Editing a nanobody against the sulfurtransferase subunit TusB

A phenylalanine on a loop is the most distinctive residue of this site on TusB, a sulfurtransferase complex subunit from a Candidatus Bathyarchaeota archaeon. A proline and an arginine lie in the same loop, with a strand and a hydrophobic stretch of helix nearby.

Target sequence: MKYLLIVSRILNGDFSKLILKLINECELKIYLVGDGVYNIKMVRIPFFTACRNDLEMRGVKADGLSSEEFYDRLVWDLMEWCDKVVFI

Starting nanobody (VHH): QVQLVESGGGLVQPGGSLRLSCAASGFTFSRGDFNWYRQVPGQGLEWVTSIKADGSTEYADSVKGRFTVSRDNPKSTVSLQMNSLKPEDTGVYYCMAITDEDPTVGHWGQGTQVTVSS

Folding the sequences together gives this model.
């Protein structure tokens, strides 16, 4: 099962609990957009994808993609890669 | 078809030791980065340690000096040696792999239970 998780808001402690619900013997991709980038601080996840502009605007230190690369990858994963998607 | 299978969990007294193993298949093991996470009862996931393809390691402050992660590329296994165990180390331990084919995907095992209690 291929899960795509897209997070646009702050979940605080709920972020790590959400990830736990999704990892049941599955492949997981995580996209962080807008305020969702703040969730990086809650659990160390080395495989997330984040928009560079959103990270810089919020002072969150992490690697990010340009807006063009970010949305290109997101659209492909939504259309071709995932079996299920969770928007929050 | 990446597969990760954790083993080695069990019941141990405080101060004891356990060695966890993660058997990996379905990708080029020597190019993979591995992480151990744990789920504490009633809480979410907590990162424990990482071992990268180049052999470099990192540890959460709560386990430094007590836990040692290692990899055996010929056997396609990652091990976590846990010494001086405390009740707060109780939880389900998950192995997670990131492959070089797509580093944006986390591959997870089923977890193995570690219980530290009198």

All structures and changes in binding described here come from computed predictions of each variant's interface, not from measurement. Residues are numbered sequentially along each chain, without an antibody numbering scheme.

At the start, the binder's framework residues Gln39, Leu45 and Tyr94 cover the target helix around Leu20, while its CDR3 residues Met96 and Ile98 rest on the target's Pro46 and Phe47. Further along, CDR3 follows the target strand from Glu27 to Lys29. Each round edits the current lead, which is initially this design.

Round 1. Relative to the current lead, p.Asn35Pro with p.Thr104Val is predicted to weaken the interaction. In CDR1, Asn35 grazes the target's Pro46, whereas proline finds no lasting partner. In CDR3, Thr104 lightly brushes the target around Lys29, Phe47 and Thr49, but Val104 ends up near Ser16, Lys17 and Leu20 because the binder docks differently. Proline removes a backbone NH and valine a hydroxyl, and either loss could unsettle the original pose. Neither edit is kept.

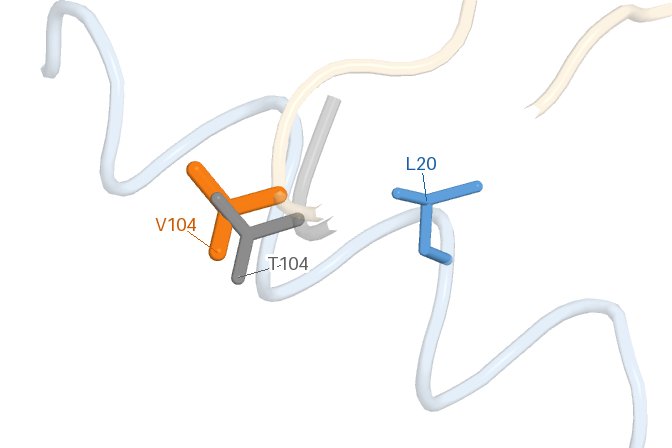
The p.Thr104Val site and target Leu20, with the old binder laid onto the new pose; in close-ups the old side chain is gray, the new one orange and target residues blue. Each close-up shows one of several predicted models, with close polar atoms joined by dashes; a bond that most other predictions lack is treated as absent in the text.

Round 2. The variant with p.Asp102Leu and p.Gly106Asp is predicted to be a much weaker binder than the current lead. Both positions are in CDR3, where Asp102 forms a salt bridge with the target's Lys29 and Gly106 hydrogen-bonds, backbone to backbone, with its Leu28. The variant has no reliable pose to inspect. Leucine cannot pair with a lysine's charge, and aspartate may sit badly against the strand. Both edits are dropped.

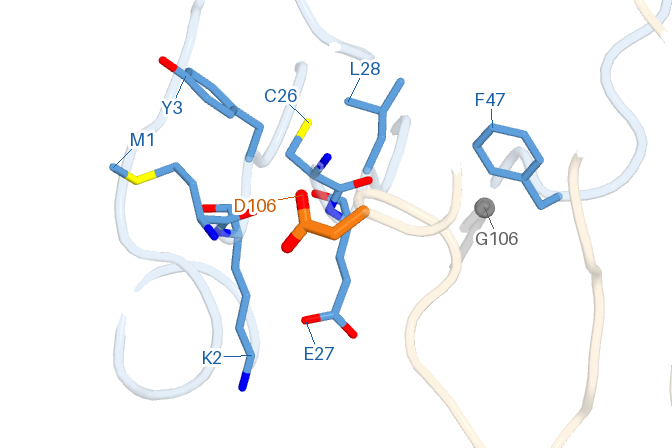
The p.Gly106Asp edit laid onto the earlier pose, near target Cys26, Glu27, Leu28 and Phe47.

Round 3. Versus the current lead, the variant with p.Thr104Asn and p.Gly106Ala is probably the weaker binder. Asn104 turns a glancing contact into packing on the target's Lys29 and a hydrogen bond to its Thr49. Ala106 reaches target Phe47 but lacks glycine's backbone bond to Leu28. Elsewhere, binder Tyr37 loses target Ile45, and binder Val105 loses target Trp81. The new contacts apparently fail to repay these losses, and the lead stands.

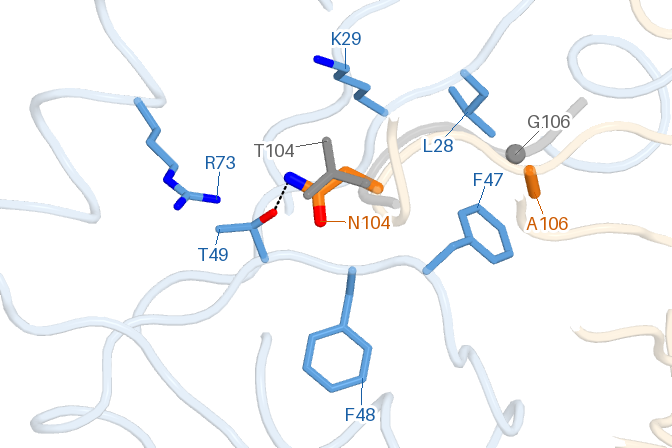
The p.Thr104Asn and p.Gly106Ala edits with target Leu28, Lys29, Phe47 and Thr49.

Round 4. The thing to know about p.Ile98Asp with p.Asp102Asn is that the pair is expected to weaken the interaction greatly. Ile98 lies against the target's Pro46 and Phe47, a nonpolar surface poorly suited to a carboxylate. Asn102 keeps the shape of aspartate without the charge that attracts target Lys29. No trustworthy pose emerges, so both explanations remain inferences, and the pair is set aside.

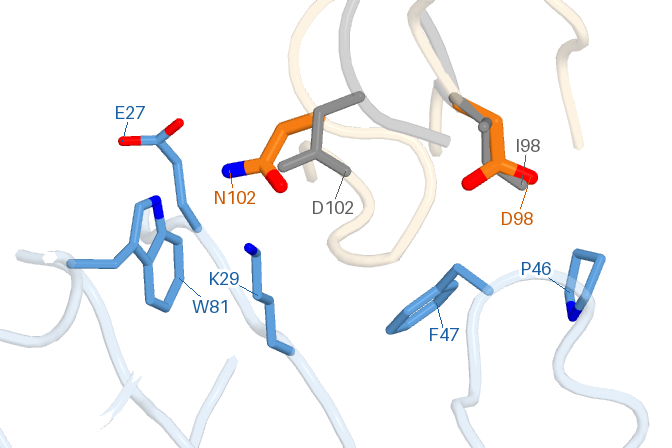
The p.Ile98Asp and p.Asp102Asn edits laid onto the earlier pose, with target Lys29, Pro46 and Phe47.

Round 5. The p.Thr104Lys variant probably binds the target worse than the current lead. Where threonine only skims the surface, lysine hydrogen-bonds to the backbone of target Phe48. However, binder Leu45 comes away from target Ile23, and binder Val105 from target Trp81. A long, positive side chain may be awkward so near the target's Lys29 and Arg73. Threonine stays.

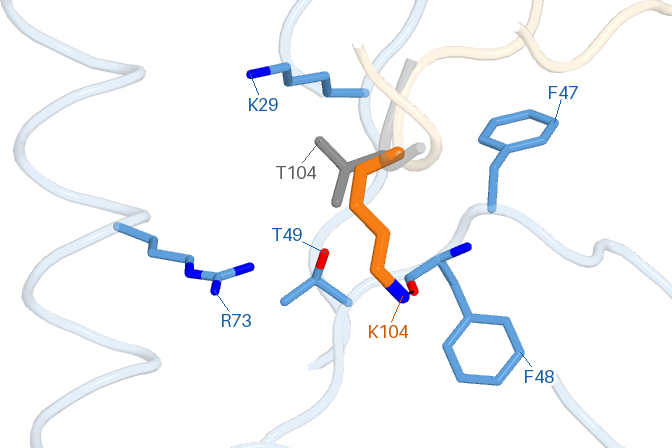
The p.Thr104Lys edit among target Lys29, Phe47, Phe48, Thr49 and Arg73.

Round 6. If the binder acquires p.Glu58Asp and p.Met96Ile, the complex is predicted to be less stable. In CDR2, the shorter Asp58 preserves glutamate's salt bridge to target Arg44. Ile96 only grazes target Phe47, whereas the flexible methionine packs against both it and Pro46. Binder Tyr37 shifts from target Ile45 to Pro46, binder Leu45 trades Ile23 for a backbone bond to Ser16, and binder Val105 loses Glu27. Poorer packing at position 96 is a plausible cause, though it is not tested alone. Neither edit is retained.

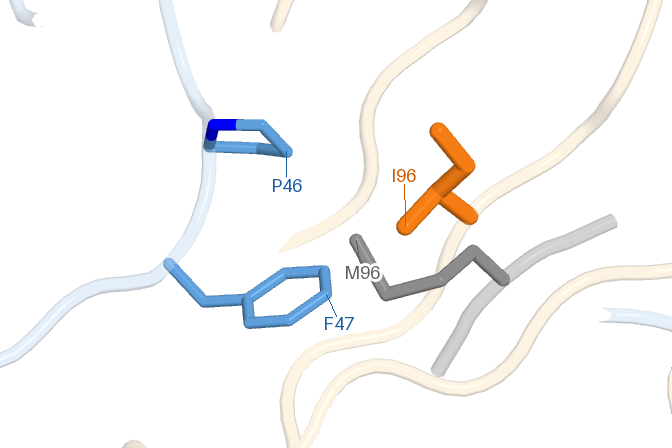
The p.Met96Ile edit beside target Pro46 and Phe47.

Round 7. Relative to the current lead, p.Asp102Tyr with p.Gly106Ile is predicted to make the interaction far weaker. Tyrosine cannot reproduce the salt bridge to target Lys29, and branched isoleucine may be too large where glycine bonds to the backbone of target Leu28. The variant cannot be placed on the target with confidence, and the lead is unchanged.

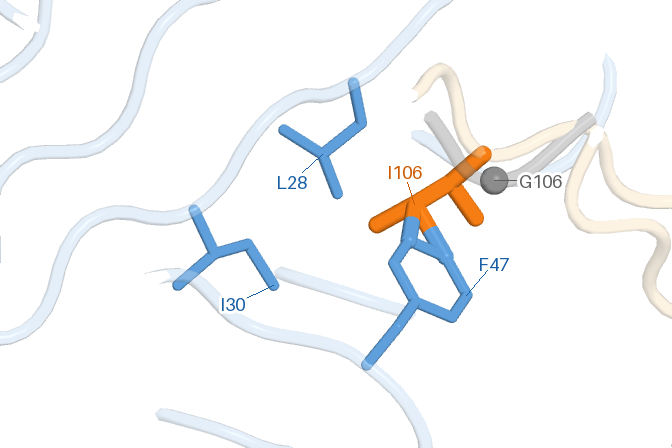
The p.Gly106Ile edit with target Leu28, Ile30 and Phe47.

Round 8. The variant with p.Val105Tyr and p.Gly106Gln is modelled as a much weaker binder than the current lead. Val105 nestles against the target's Glu27, Lys29 and Trp81, right beside the backbone bond from Gly106 to target Leu28. Enlarging both neighbors could push CDR3 off the strand, although there is no dependable pose to confirm it. Both edits are discarded.

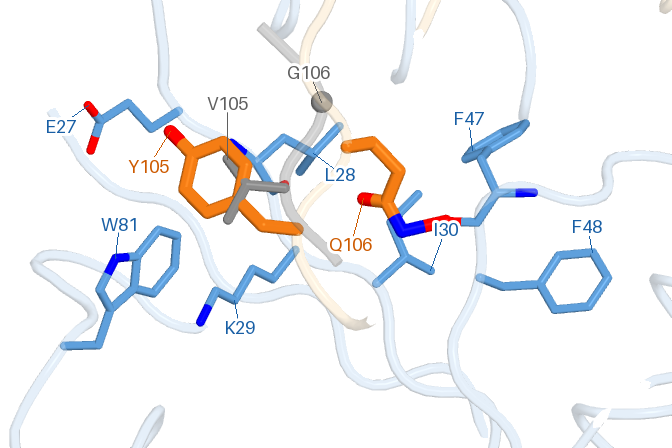
The p.Val105Tyr and p.Gly106Gln edits with target Glu27, Leu28, Lys29, Phe47 and Trp81.

Round 9. Versus the current lead, the p.Gly106Glu variant is probably the weaker binder by a wide margin. This edit comes alone, so position 106 is enough to cost the binder a well-defined pose. Glycine lies close to the backbone of target Leu28, and a glutamate there would likely force both bulk and charge toward the nonpolar Leu28 and Phe47. The edit is not kept.

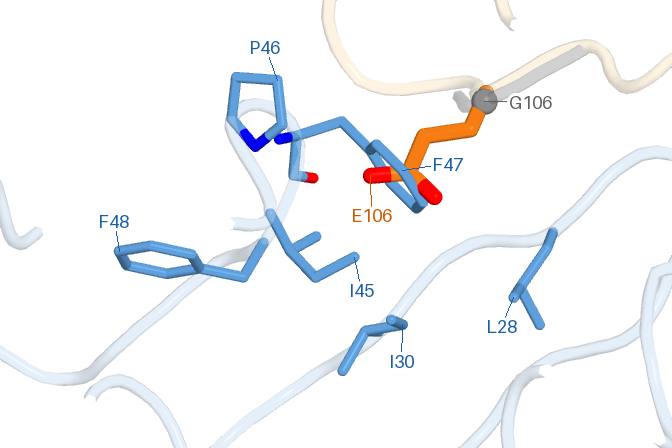
The p.Gly106Glu edit laid onto the earlier pose, near target Leu28, Ile30, Pro46 and Phe47.

Round 10. The main point about p.Val105Trp with p.Gly106Leu is that the pair is predicted to weaken the interaction severely. The binder adopts another pose. Position 105 leaves the target's Glu27, Lys29 and Trp81 for Met42 and Val43, while position 106 leaves Leu28 for Ser16, Ile19 and Leu20. The large side chains find hydrophobic partners, but seemingly at the price of the original fit along the strand. The lead stands.

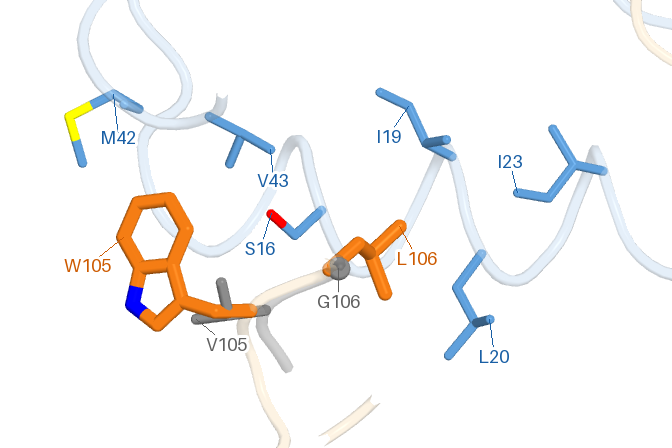
The p.Val105Trp and p.Gly106Leu edits, with the old binder laid onto the new pose, near target Ser16, Ile19, Leu20, Met42 and Val43.

Round 11. The p.Gly106Arg variant probably binds the target far worse than the current lead. No credible pose remains to show whether the backbone bond to target Leu28 could survive. Since glutamate fares similarly, the sign of the charge is unlikely to be the issue; a long, charged side chain of either kind seems not to fit. Arginine is dropped.

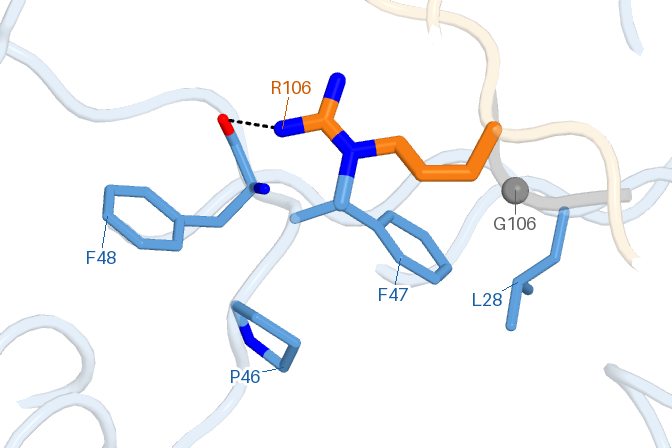
The p.Gly106Arg edit with target Leu28, Pro46, Phe47 and Phe48.

Round 12. Should the binder acquire p.Glu58Gly and p.Asp102Asn, the complex is expected to be less stable. The salt bridges to target Arg44 and Lys29 disappear, and neither new residue holds a steady contact. Binder Leu45 also loses target Ile23, Val105 loses Trp81, and Gly106 loses its backbone bond to Leu28. Removing these acids appears to loosen the wider interface, though their shares cannot be separated. Both acids stay.

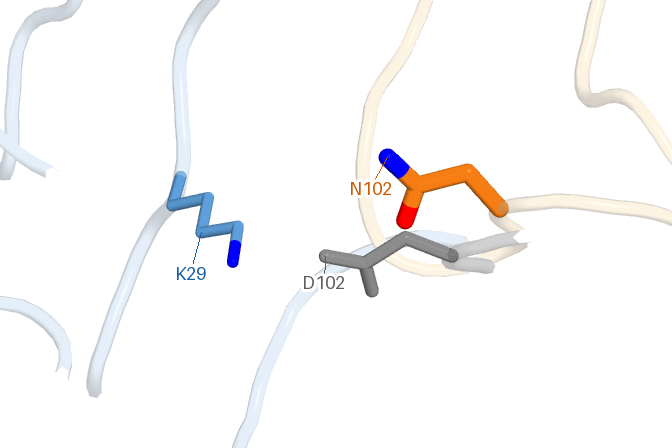
The p.Asp102Asn edit beside target Lys29.

Round 13. Relative to the current lead, p.Asn35His with p.Gly106Ser is predicted to make the interaction stronger. The ring of His35 packs against target Pro46, which asparagine only grazes. Ser106 keeps the backbone pairing with target Leu28, adds a side-chain hydrogen bond to that residue's backbone, and rests on target Phe47. Serine seems small enough to fit while giving its hydroxyl a partner. Although binder Tyr37 loses target Ile45, both edits pass into the new lead.

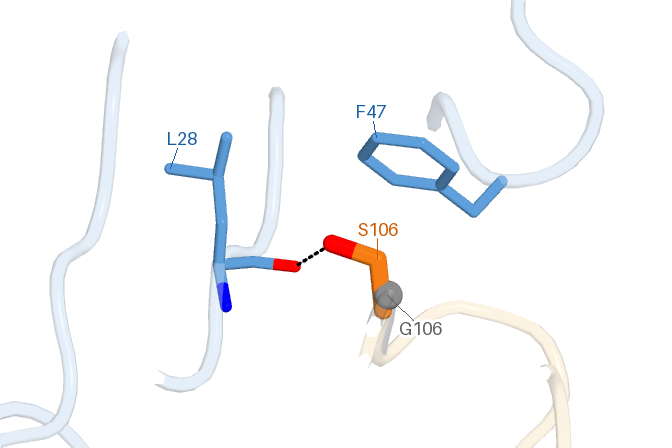
The p.Gly106Ser edit with target Leu28 and Phe47.

Round 14. The variant with p.Ser50Glu and p.Thr104Ser is predicted to be a stronger binder than the current lead. In CDR2, Ser50 has no consistent partner, but the longer, negative Glu50 joins Glu58 in pairing with target Arg44. Ser104 brushes much the same surface as threonine, minus target Arg73. The new salt bridge is the likelier explanation, though the edits are only tested together. Both are carried forward.

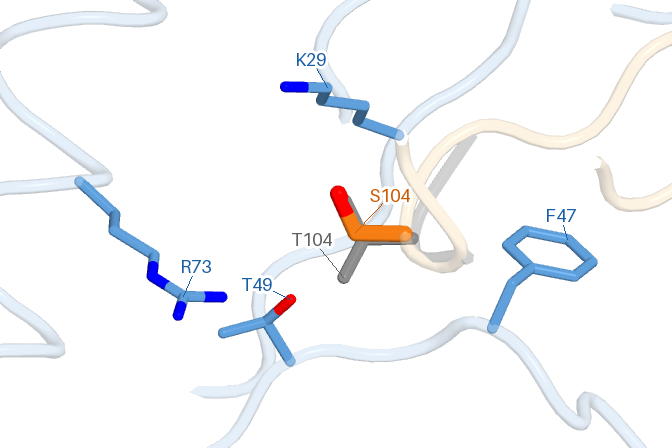
The p.Thr104Ser edit with target Lys29, Phe47, Thr49 and Arg73.

Round 15. Versus the current lead, the p.Val105Asn variant is probably the stronger binder. Asparagine retains valine's packing against the target's Lys29 and Trp81, and its amide hydrogen-bonds to Glu27, which valine can only lean on. Binder His107 gives up its own hydrogen bond to that glutamate. A compact polar group apparently suits this partly charged spot, and Asn105 joins the lead.

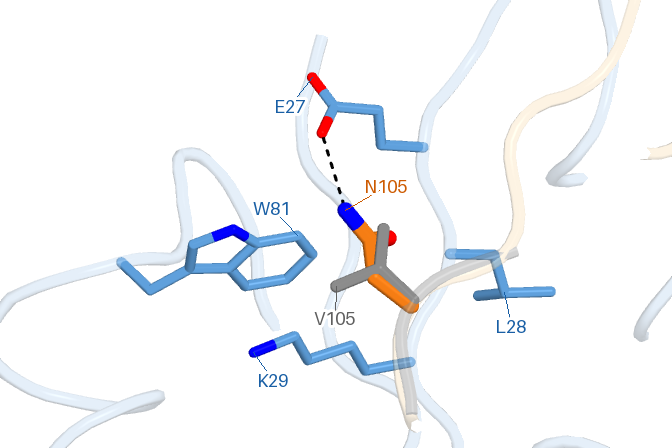
The p.Val105Asn edit with target Glu27, Leu28, Lys29 and Trp81.

Round 16. What matters about p.Asp102Ala with p.Asn105Lys is that the pair is expected to weaken the interaction sharply. Alanine cannot form the salt bridge to target Lys29. Lysine replaces the amide that bonds to target Glu27, and although it might pair with that acid, it would also bring positive charge near a Lys29 now lacking its partner. With no reliable pose, this remains conjecture. Neither edit is kept.

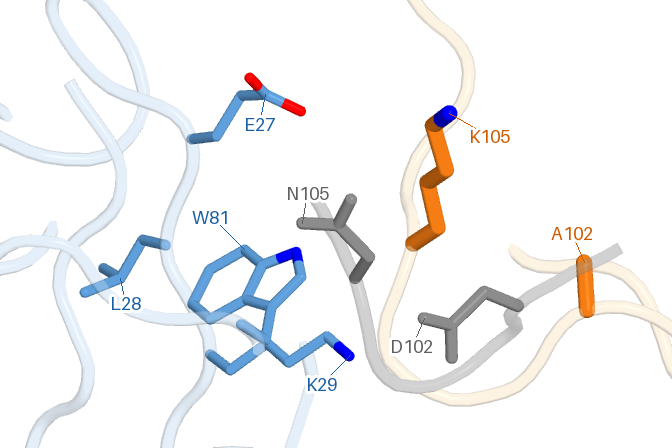
The p.Asn105Lys and p.Asp102Ala edits with target Glu27, Leu28, Lys29 and Trp81.

Round 17. The p.Ser106Gly variant probably binds the target much worse than the current lead. Glycine retains the backbone pairing with target Leu28 but loses the hydroxyl's hydrogen bond and the contact with Phe47. This reversal isolates the value of serine in the current lead, perhaps including a steadier CDR3, though it does not settle what His35 contributes in round 13. Ser106 stays.

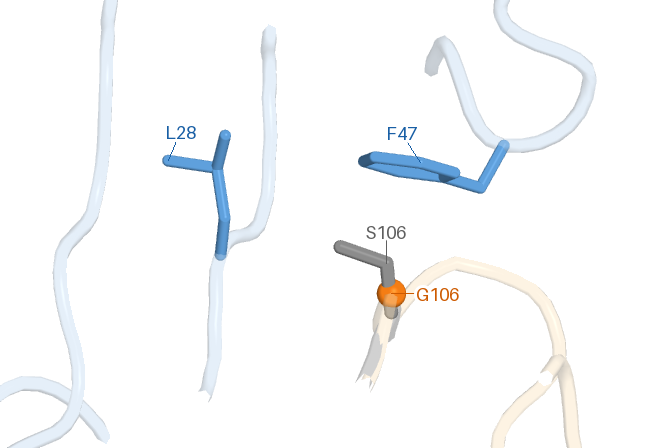
The p.Ser106Gly edit with target Leu28 and Phe47.

Round 18. If the binder acquires p.Glu58Arg, the complex is predicted to be about as stable as before. A salt bridge with target Arg44 gives way to a like charge close by, so the contacts alone do not explain the tolerance. Possibly Glu50 now satisfies Arg44 well enough to make position 58 less important. With no gain, the lead keeps Glu58.

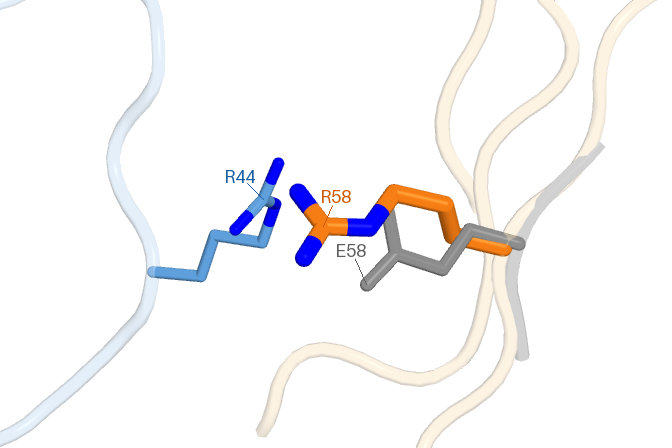
The p.Glu58Arg edit beside target Arg44.

The best design overall is the lead from round 15, carrying p.Asn35His, p.Ser50Glu, p.Thr104Ser, p.Val105Asn and p.Gly106Ser. Its interface is modelled with confidence, and it is predicted to bind far better than the starting nanobody.

Final sequence: QVQLVESGGGLVQPGGSLRLSCAASGFTFSRGDFHWYRQVPGQGLEWVTEIKADGSTEYADSVKGRFTVSRDNPKSTVSLQMNSLKPEDTGVYYCMAITDEDPSNSHWGQGTQVTVSS

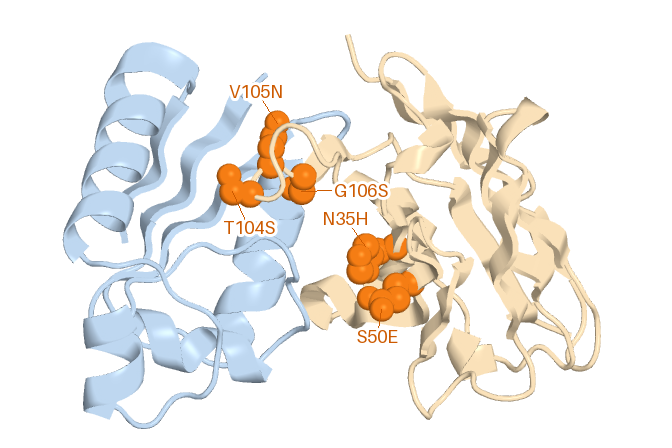
The whole final complex, with the target pale blue, the binder pale orange and side chains that differ from the start as orange spheres.

The predictions favor a binder that lies close along the target's strand. Its Ser106 bonds to the Leu28 backbone and touches Phe47, its Asn105 offers an amide to Glu27, and its Trp108 and Gly109 pair with the backbone of the adjoining Cys26 and Glu25. They also favor nonpolar cover: binder Met96 and Ile98 over the target's Pro46 and Phe47, with His35 alongside, and binder Leu45 and Tyr94 over its Leu20 and Ile23. Acids suit the target's positive residues, with Asp102 facing Lys29 and Glu50 facing Arg44, while position 58 appears tolerant once Glu50 is present.

The clearest thing to avoid is a large or charged side chain at binder position 106, where even a return to glycine is costly. Lysine at 104 is also disfavored, and a small hydroxyl-bearing residue serves there. Bulk at 105, replacement of Met96 or Ile98, and loss of the acid at 102 all accompany weaker predicted binding, although each is tested only alongside another edit.